The target is a CENP-V/GFA domain-containing protein from Myxococcota. Its binding site spreads over strands, loops and short helices, and mixes aromatic and aliphatic side chains with charged ones.

Target sequence: MSKDSKLKQYTGGCLCGAVRFEAEMDLSEPVSRCNCSICTKVGGTQAYPKPSAFRVTAGAEHLGEFRKGSSPNFRSFCKHCGIHCFSAGFVEELGGEFRSVNIQCLDDVDPGELKVVYWDGRHDNWEAGTRDRPWPIRS

The starting design is a 64-residue minibinder that meets this site with two helices: GSSESERRRKFKKAARAMLRWARRQMAKSGGPNMSPEERERLIMRLAGILMEAMEDDDDPPKNS

Here is the predicted structure of the unmutated complex.
């Protein structure tokens, strides 16, 4: 039986207001954290709208990109206040184009009311999937 | 092999592992199969998470 989607339109932005965006997402589904090095340093919690359901609505000229080498994947942040708003890129093996939104940037969303699931990317332990508490860094 | 070639191989291996996990979750369900829309959302989530792991490919390994 197919689950009814609870897609809603959300708005969000950086801290200083220079960058604004909108995304259609179902936040009744779990949001994700990972223990990989960059996720640990950024501290973000992500949701994944369809690429066609995400757009920057203001301040695109104020966005910087953090991109490693020639990777098609990048994290986009406000150049004025440093806030990581979203990530974008292309992972051929998983359907191609994606968007990742830092849900802490969303207007009128209490992150404490969202269900969070955790990946063990630090150890490439992808086959173990998710669990309801962080994975150890040491294992 | 080049370090970029090894990084792409690592991404492919990770993506296949994530897909194996996803298939096991669906197979373990005694209830209805995931709708096409739910499957697409799951794949988008996996793609986003795998991108976060690209940090492990930042430093060129000597022989990875």
């Amino acid at each position: 039986m197919s689950k009814d989607s609870k897609l809603k339109q959300y708005t969000g932005g950086c801290l200083c207001g220079a960058v604004r965006f909108e995304a259609e997402m179902d936040l009744s589904e779990p949001v994700s954290r990972c223990n990989c090095s960059i996720c640990t340093k950024v501290g973000g919690t992500q949701a994944y709208p369809k690429p066609s359901a995400f757009r920057v609505t203001a301040g695109a000229e104020h966005l910087g990109e953090f991109r490693k080498g020639s990777s098609p994947n990048f994290r986009s942040f406000c150049k004025h206040c440093g806030i990581h708003c979203f990530s974008a890129g292309f992972v051929e093996e998983l359907g191609g184009e994606f968007r990742s939104v830092n849900i802490q940037c969303l207007d009128d969303v209490d992150p404490g009311e969202l269900k969070v699931v955790y990946w063990d990317g630090r150890h490439d332990n992808w086959e173990a999937g998710t669990r309801d508490r962080p994975w150890p860094i040491r294992s | 092999g080049s370090s970029e070639s090894e990084r792409r191989r690592k991404f492919k291996k990770a993506a296949r592992a994530m897909l194996r996990w996803a298939r096991r979750q669906m197979a373990k369900s005694g209830g209805p199969n995931m709708s096409p829309e739910e499957r697409e959302r799951l794949i988008m989530r996996l793609a986003g998470i795998l991108m976060e792991a690209m940090e492990d490919d930042d430093d060129p390994p000597k022989n990875s």

Every structure and outcome described here is predicted by computer, and none has been measured. Each mutant is made from the current lead, initially the starting design, and compared with it.

What does K10H/K12L/A14Y do in the binder's first helix?

Result: Computed binding is about the same, and the starting design stays. H10 gives up a salt bridge to target D124, while Y14 reaches that aspartate and keeps alanine's contact with target W126. L12 rests against target E93, as lysine does. The gains and losses may cancel.

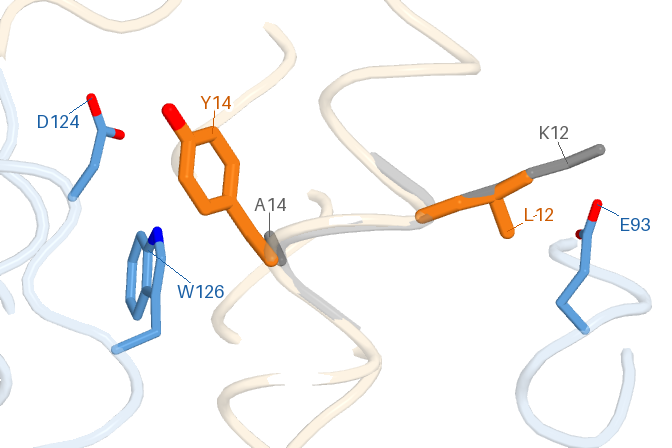
A14Y and K12L near target E93, D124 and W126, with old side chains in gray, new ones in orange and target residues in blue. These views use one predicted model apiece and draw its polar contacts as dashes; the description keeps to bonds found in a majority of the models.

How does K12R/E55D/D58E, which preserves every charge, fare?

Result: It scores level with the current lead and is not kept. R12 adds a salt bridge to target E93, D55 trades contact with target I38 for a salt bridge to target R75, and E58 lies more fully against target K68. These extra contacts bring no clear predicted benefit.

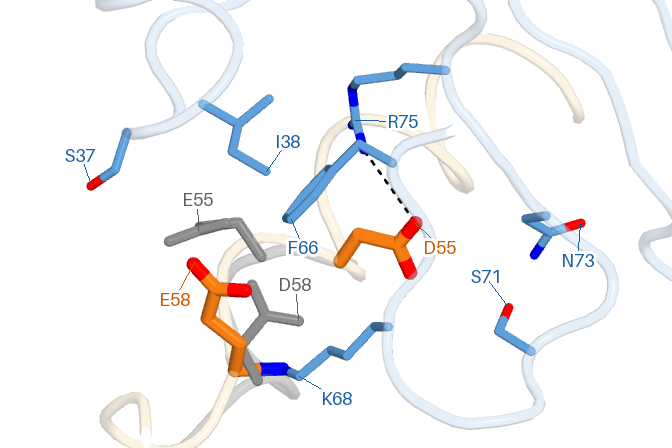
E55D and D58E, with target residues including I38, K68 and R75.

What happens with W21L/A47Y/I49Y?

Result: Predicted binding is far weaker, and the mutant cannot be reliably placed on the target. In the current lead, W21 and I49 both touch target W119, while A47 sits among target V91, L94 and F98. Shrinking the tryptophan may remove useful surface, and the tyrosines may crowd the interface, but these effects cannot be separated.

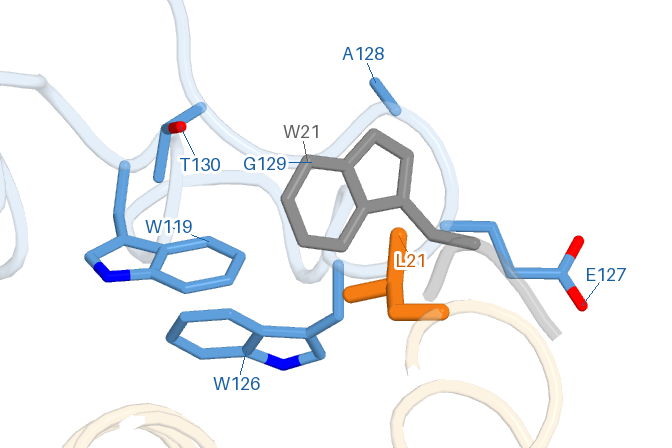
W21L, with target W119 and the stretch from W126 to T130.

Does R20K/E55S make a difference?

Result: The mutant roughly ties with the current lead in silico and is set aside. K20 preserves arginine's salt bridge to target E127, suggesting that either positive side chain serves there. In the second helix, S55 loses contact with target I38 and makes a backbone hydrogen bond with target K68.

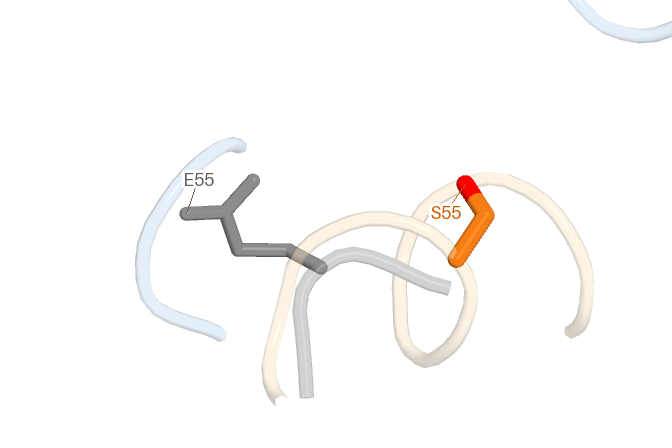
E55S, with the old binder overlaid on the new pose and no target residue near enough to draw.

What comes of G31K/I43S/M44I?

Result: Computed binding goes up, and this mutant becomes the current lead. In the second helix, M44 touches only target P51, whereas I44 also reaches target Y48, K50 and F98. S43 largely lets go of target L94, and loop position 31 has no lasting contact before or after. Elsewhere, binder D56 gains a salt bridge to target R75. The fit of branched isoleucine against aromatic rings is a plausible cause, though it is not tested alone.

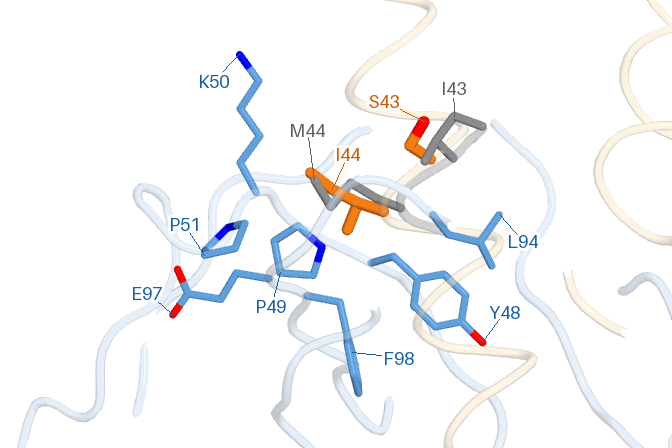
M44I and I43S, with target residues including Y48, K50, P51, L94 and F98.

How does M26I/I49L compare?

Result: It underperforms in silico and is dropped. Binder I49 touches target S32, Y48, W119 and W126, but leucine retains only W119. Since binder position 26 makes no regular contact either way, the altered branching at 49 is the likelier cause.

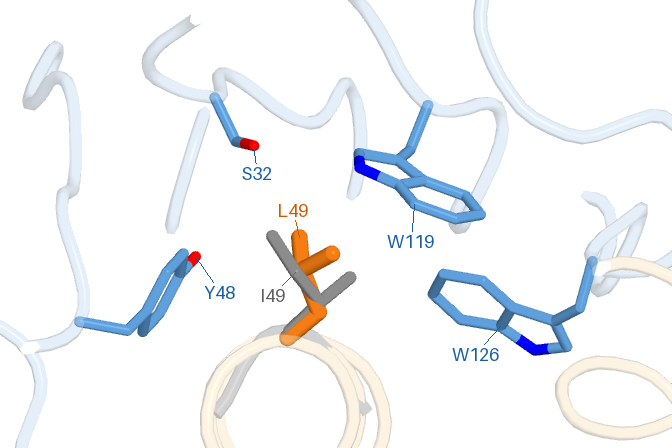
I49L among target S32, Y48, W119 and W126.

What is the effect of A17R/L19R/R24Y along the first helix?

Result: Predicted binding is weaker, so the current lead stands. R17 gains a salt bridge to target E127, and R19 hydrogen-bonds to the backbone of target E93. However, Y24 loses both the salt bridge and the backbone hydrogen bond that arginine makes with target E127, and binder D56 loses its bridge to target R75. The new arginines apparently do not compensate.

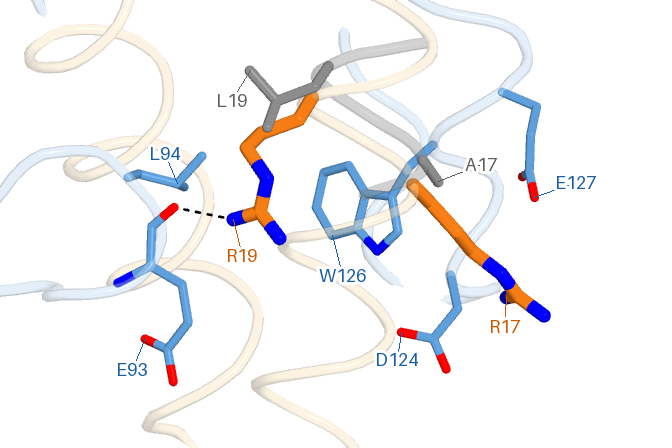
A17R and L19R, with target residues including E93, L94 and E127.

Where does F11K/A14I/I49Q land?

Result: It scores about even with the current lead and is not adopted. Position 11 shifts from target V91 to E93, and I14 stays on target W126. Like leucine, Q49 loses target S32 and Y48, but it keeps both target tryptophans and hydrogen-bonds to W119. That may explain why a polar residue is tolerated here, although the accompanying mutations could mask a cost.

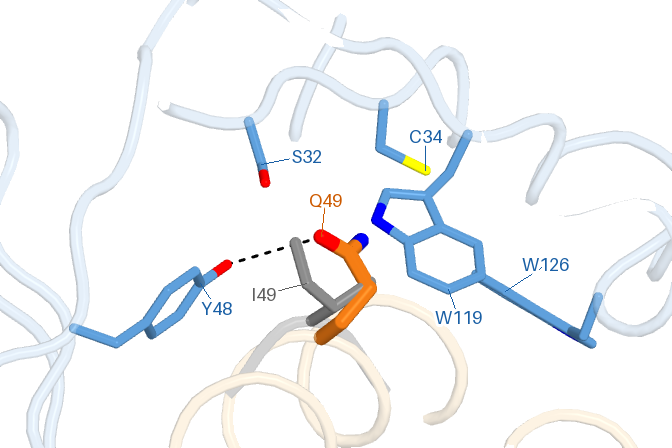
I49Q beside target S32, C34, Y48, W119 and W126.

What does I49Y/M51D/E55W do in the second helix?

Result: Computed binding goes down, and the mutant is discarded. Y49 loses target W126. D51 hydrogen-bonds to target N73 but puts a charge against the nonpolar ring of target F98. W55 spreads over target I38, F66, R67, K68 and R75 while giving up hydrogen bonds to target S71 and N73. The cost of burying aspartate, or of fitting tyrosine at 49, may outweigh the added surface.

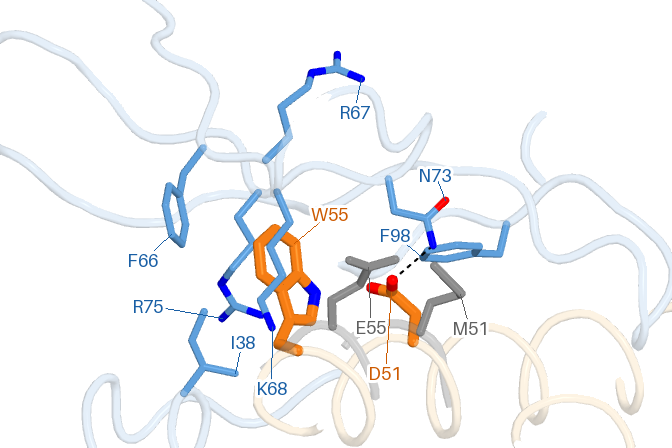
E55W and M51D, with target residues including I38, K68, N73, R75 and F98.

How about K12Y/L19M?

Result: Predicted binding is essentially unchanged, as is the current lead. Y12 still lies against target E93, and M19 against target L94. Both first-helix positions seem to accept some variety.

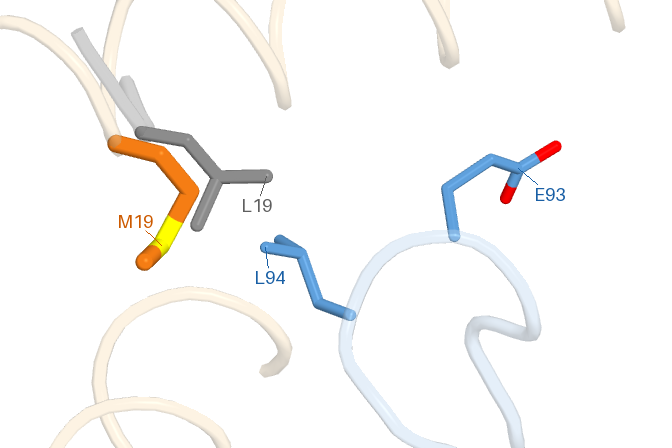
L19M next to target E93 and L94.

What follows from A15V/R20I/L50V?

Result: This mutant scores below the current lead and is left behind. V15 keeps alanine's contact with target L94, but uncharged I20 loses the salt bridge to target E127, and binder R24 loses its hydrogen bond to that residue's backbone. V50, shorter than leucine, leaves target W126 and only grazes target L94. Either the lost charge pairing or the looser packing could be responsible.

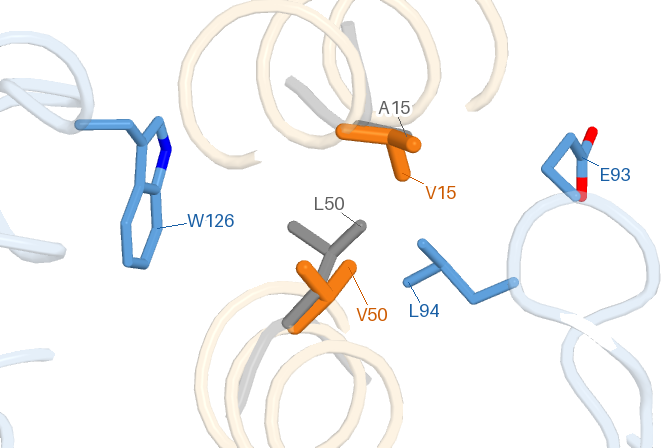
A15V and L50V, with target E93, L94 and W126.

How does R24Y/R45V/L50Y perform?

Result: It underperforms by a wide margin in silico, yielding no trustworthy bound structure. In the current lead, R24 pairs with target E127, R45 lies along target Y48, and L50 touches target L94 and W126. Removing both arginines while putting a bulky ring at 50 may spoil the fit, but there are no new contacts to confirm this.

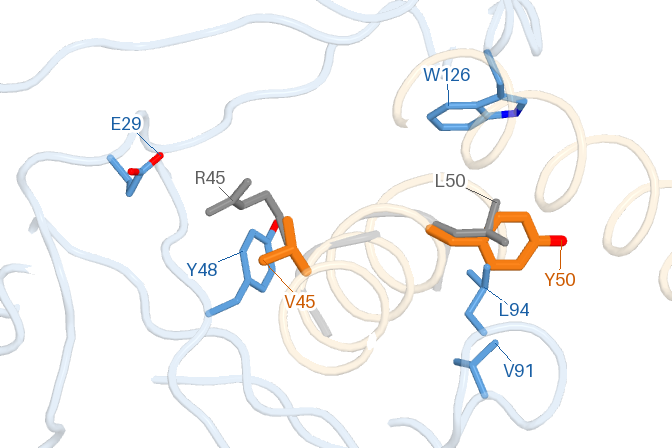
L50Y and R45V, with target residues including Y48, L94 and W126.

What happens when F11V/K13R is introduced?

Result: Predicted binding is stronger, and both first-helix mutations pass into the current lead. F11 rests on target V91, whereas V11 only brushes target V91 and E93. Position 13 has no persistent target contact as either residue. The contacts do not explain this gain.

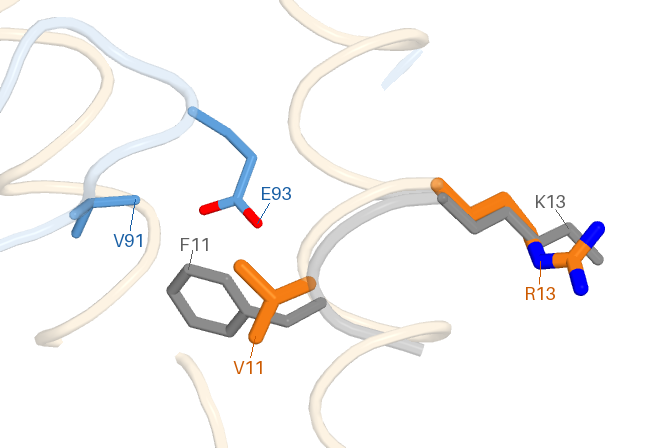
F11V and K13R, with target V91 and E93.

What does E52N/E55D/D56Q do where the second helix ends?

Result: It outperforms the current lead in silico and takes its place. N52 gives up glutamate's salt bridge to target R75 and its hydrogen bonds to target S87 and S100, but hydrogen-bonds to R75 and settles against target I38 and C39. E55 has no stable contact by this stage, whereas D55 forms a salt bridge with target R75 and hydrogen bonds with target S71 and K68. In the adjoining loop, Q56 touches target C36 and hydrogen-bonds to the backbone of target S37 and G121.

Neutral amides may suit this patch better than a cluster of acids. E55D also appears in an earlier mutant with no net effect, so any benefit from it may depend on its neighbors.

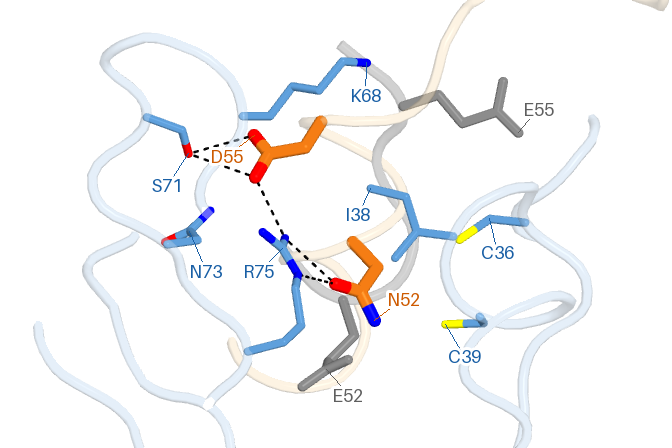
E52N and E55D, with target residues including I38, C39, K68, S71 and R75.

How does E38D/I49L/D59I turn out?

Result: Computed binding goes down, and none of these mutations is kept. L49 again loses target S32 and Y48, and binder M18 and L46 both lose target W119. Binder positions 38 and 59 have little or no contact before or after. A second setback with different companions strengthens the inference that leucine has an unsuitable shape for position 49.

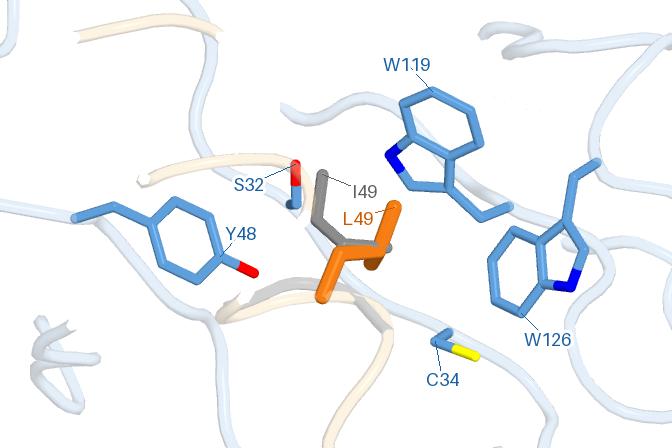
I49L with target S32, C34, Y48, W119 and W126.

What is the outcome of E40R/R41D/A53K?

Result: The mutant scores below the current lead and is rejected. R40 loses the salt bridge to target K50, though D41 supplies one in place of a like-charge pairing. K53 reaches target D124 and the backbone of target G121 but leaves target C36. Meanwhile, binder Q56 loses its own bond to G121, and binder D55 its bridge to target R75. The long lysine may disturb this polar network, although the swapped charges could also contribute.

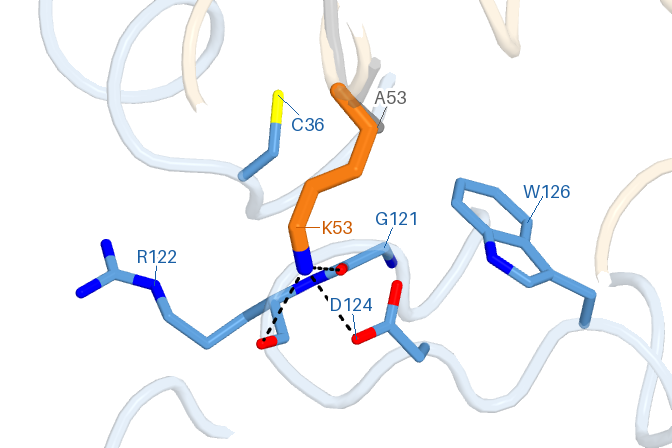
A53K near target C36, G121, R122, D124 and W126.

The best design overall combines G31K/I43S/M44I, F11V/K13R and E52N/E55D/D56Q. Its predicted binding is far stronger than that of the starting design, and its interface is modeled with confidence.

Final sequence: GSSESERRRKVKRAARAMLRWARRQMAKSGKPNMSPEERERLSIRLAGILMNAMDQDDDPPKNS

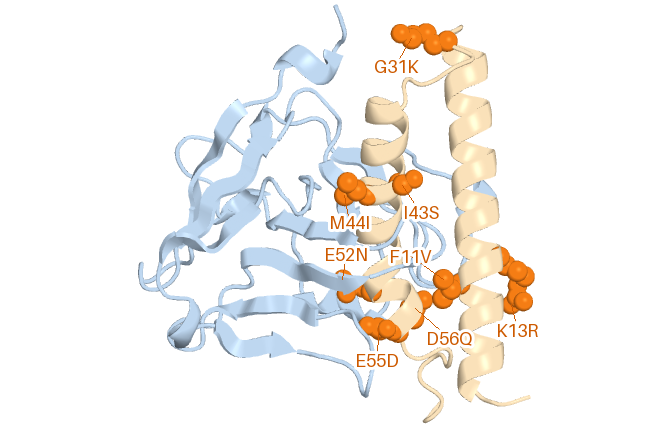
The whole final complex, with the target in pale blue, the binder in pale orange and side chains that differ from the start as orange spheres.

What, then, does this target want from a binder? The predictions favor a nonpolar center, with binder M18, W21, L46, I49 and L50 covering target W119 and W126, and binder I44, A47 and M51 around target F98. Isoleucine suits position 49, and glutamine appears tolerable. Around that center they favor positive side chains at binder positions 20 and 24 for target E127, acidic ones near target K50, and the short polar pair N52 and D55 for target R75, with binder Q56 bonding to the target's backbone. Binder positions 12 and 14 seem permissive.

The predictions argue against leucine or tyrosine at binder position 49 and against removing the positive charges at 20 and 24. More tentatively, since each comes with other mutations, they disfavor shrinking W21, resizing L50, placing an acid at 51, and replacing the small alanines at 47 and 53 with large side chains.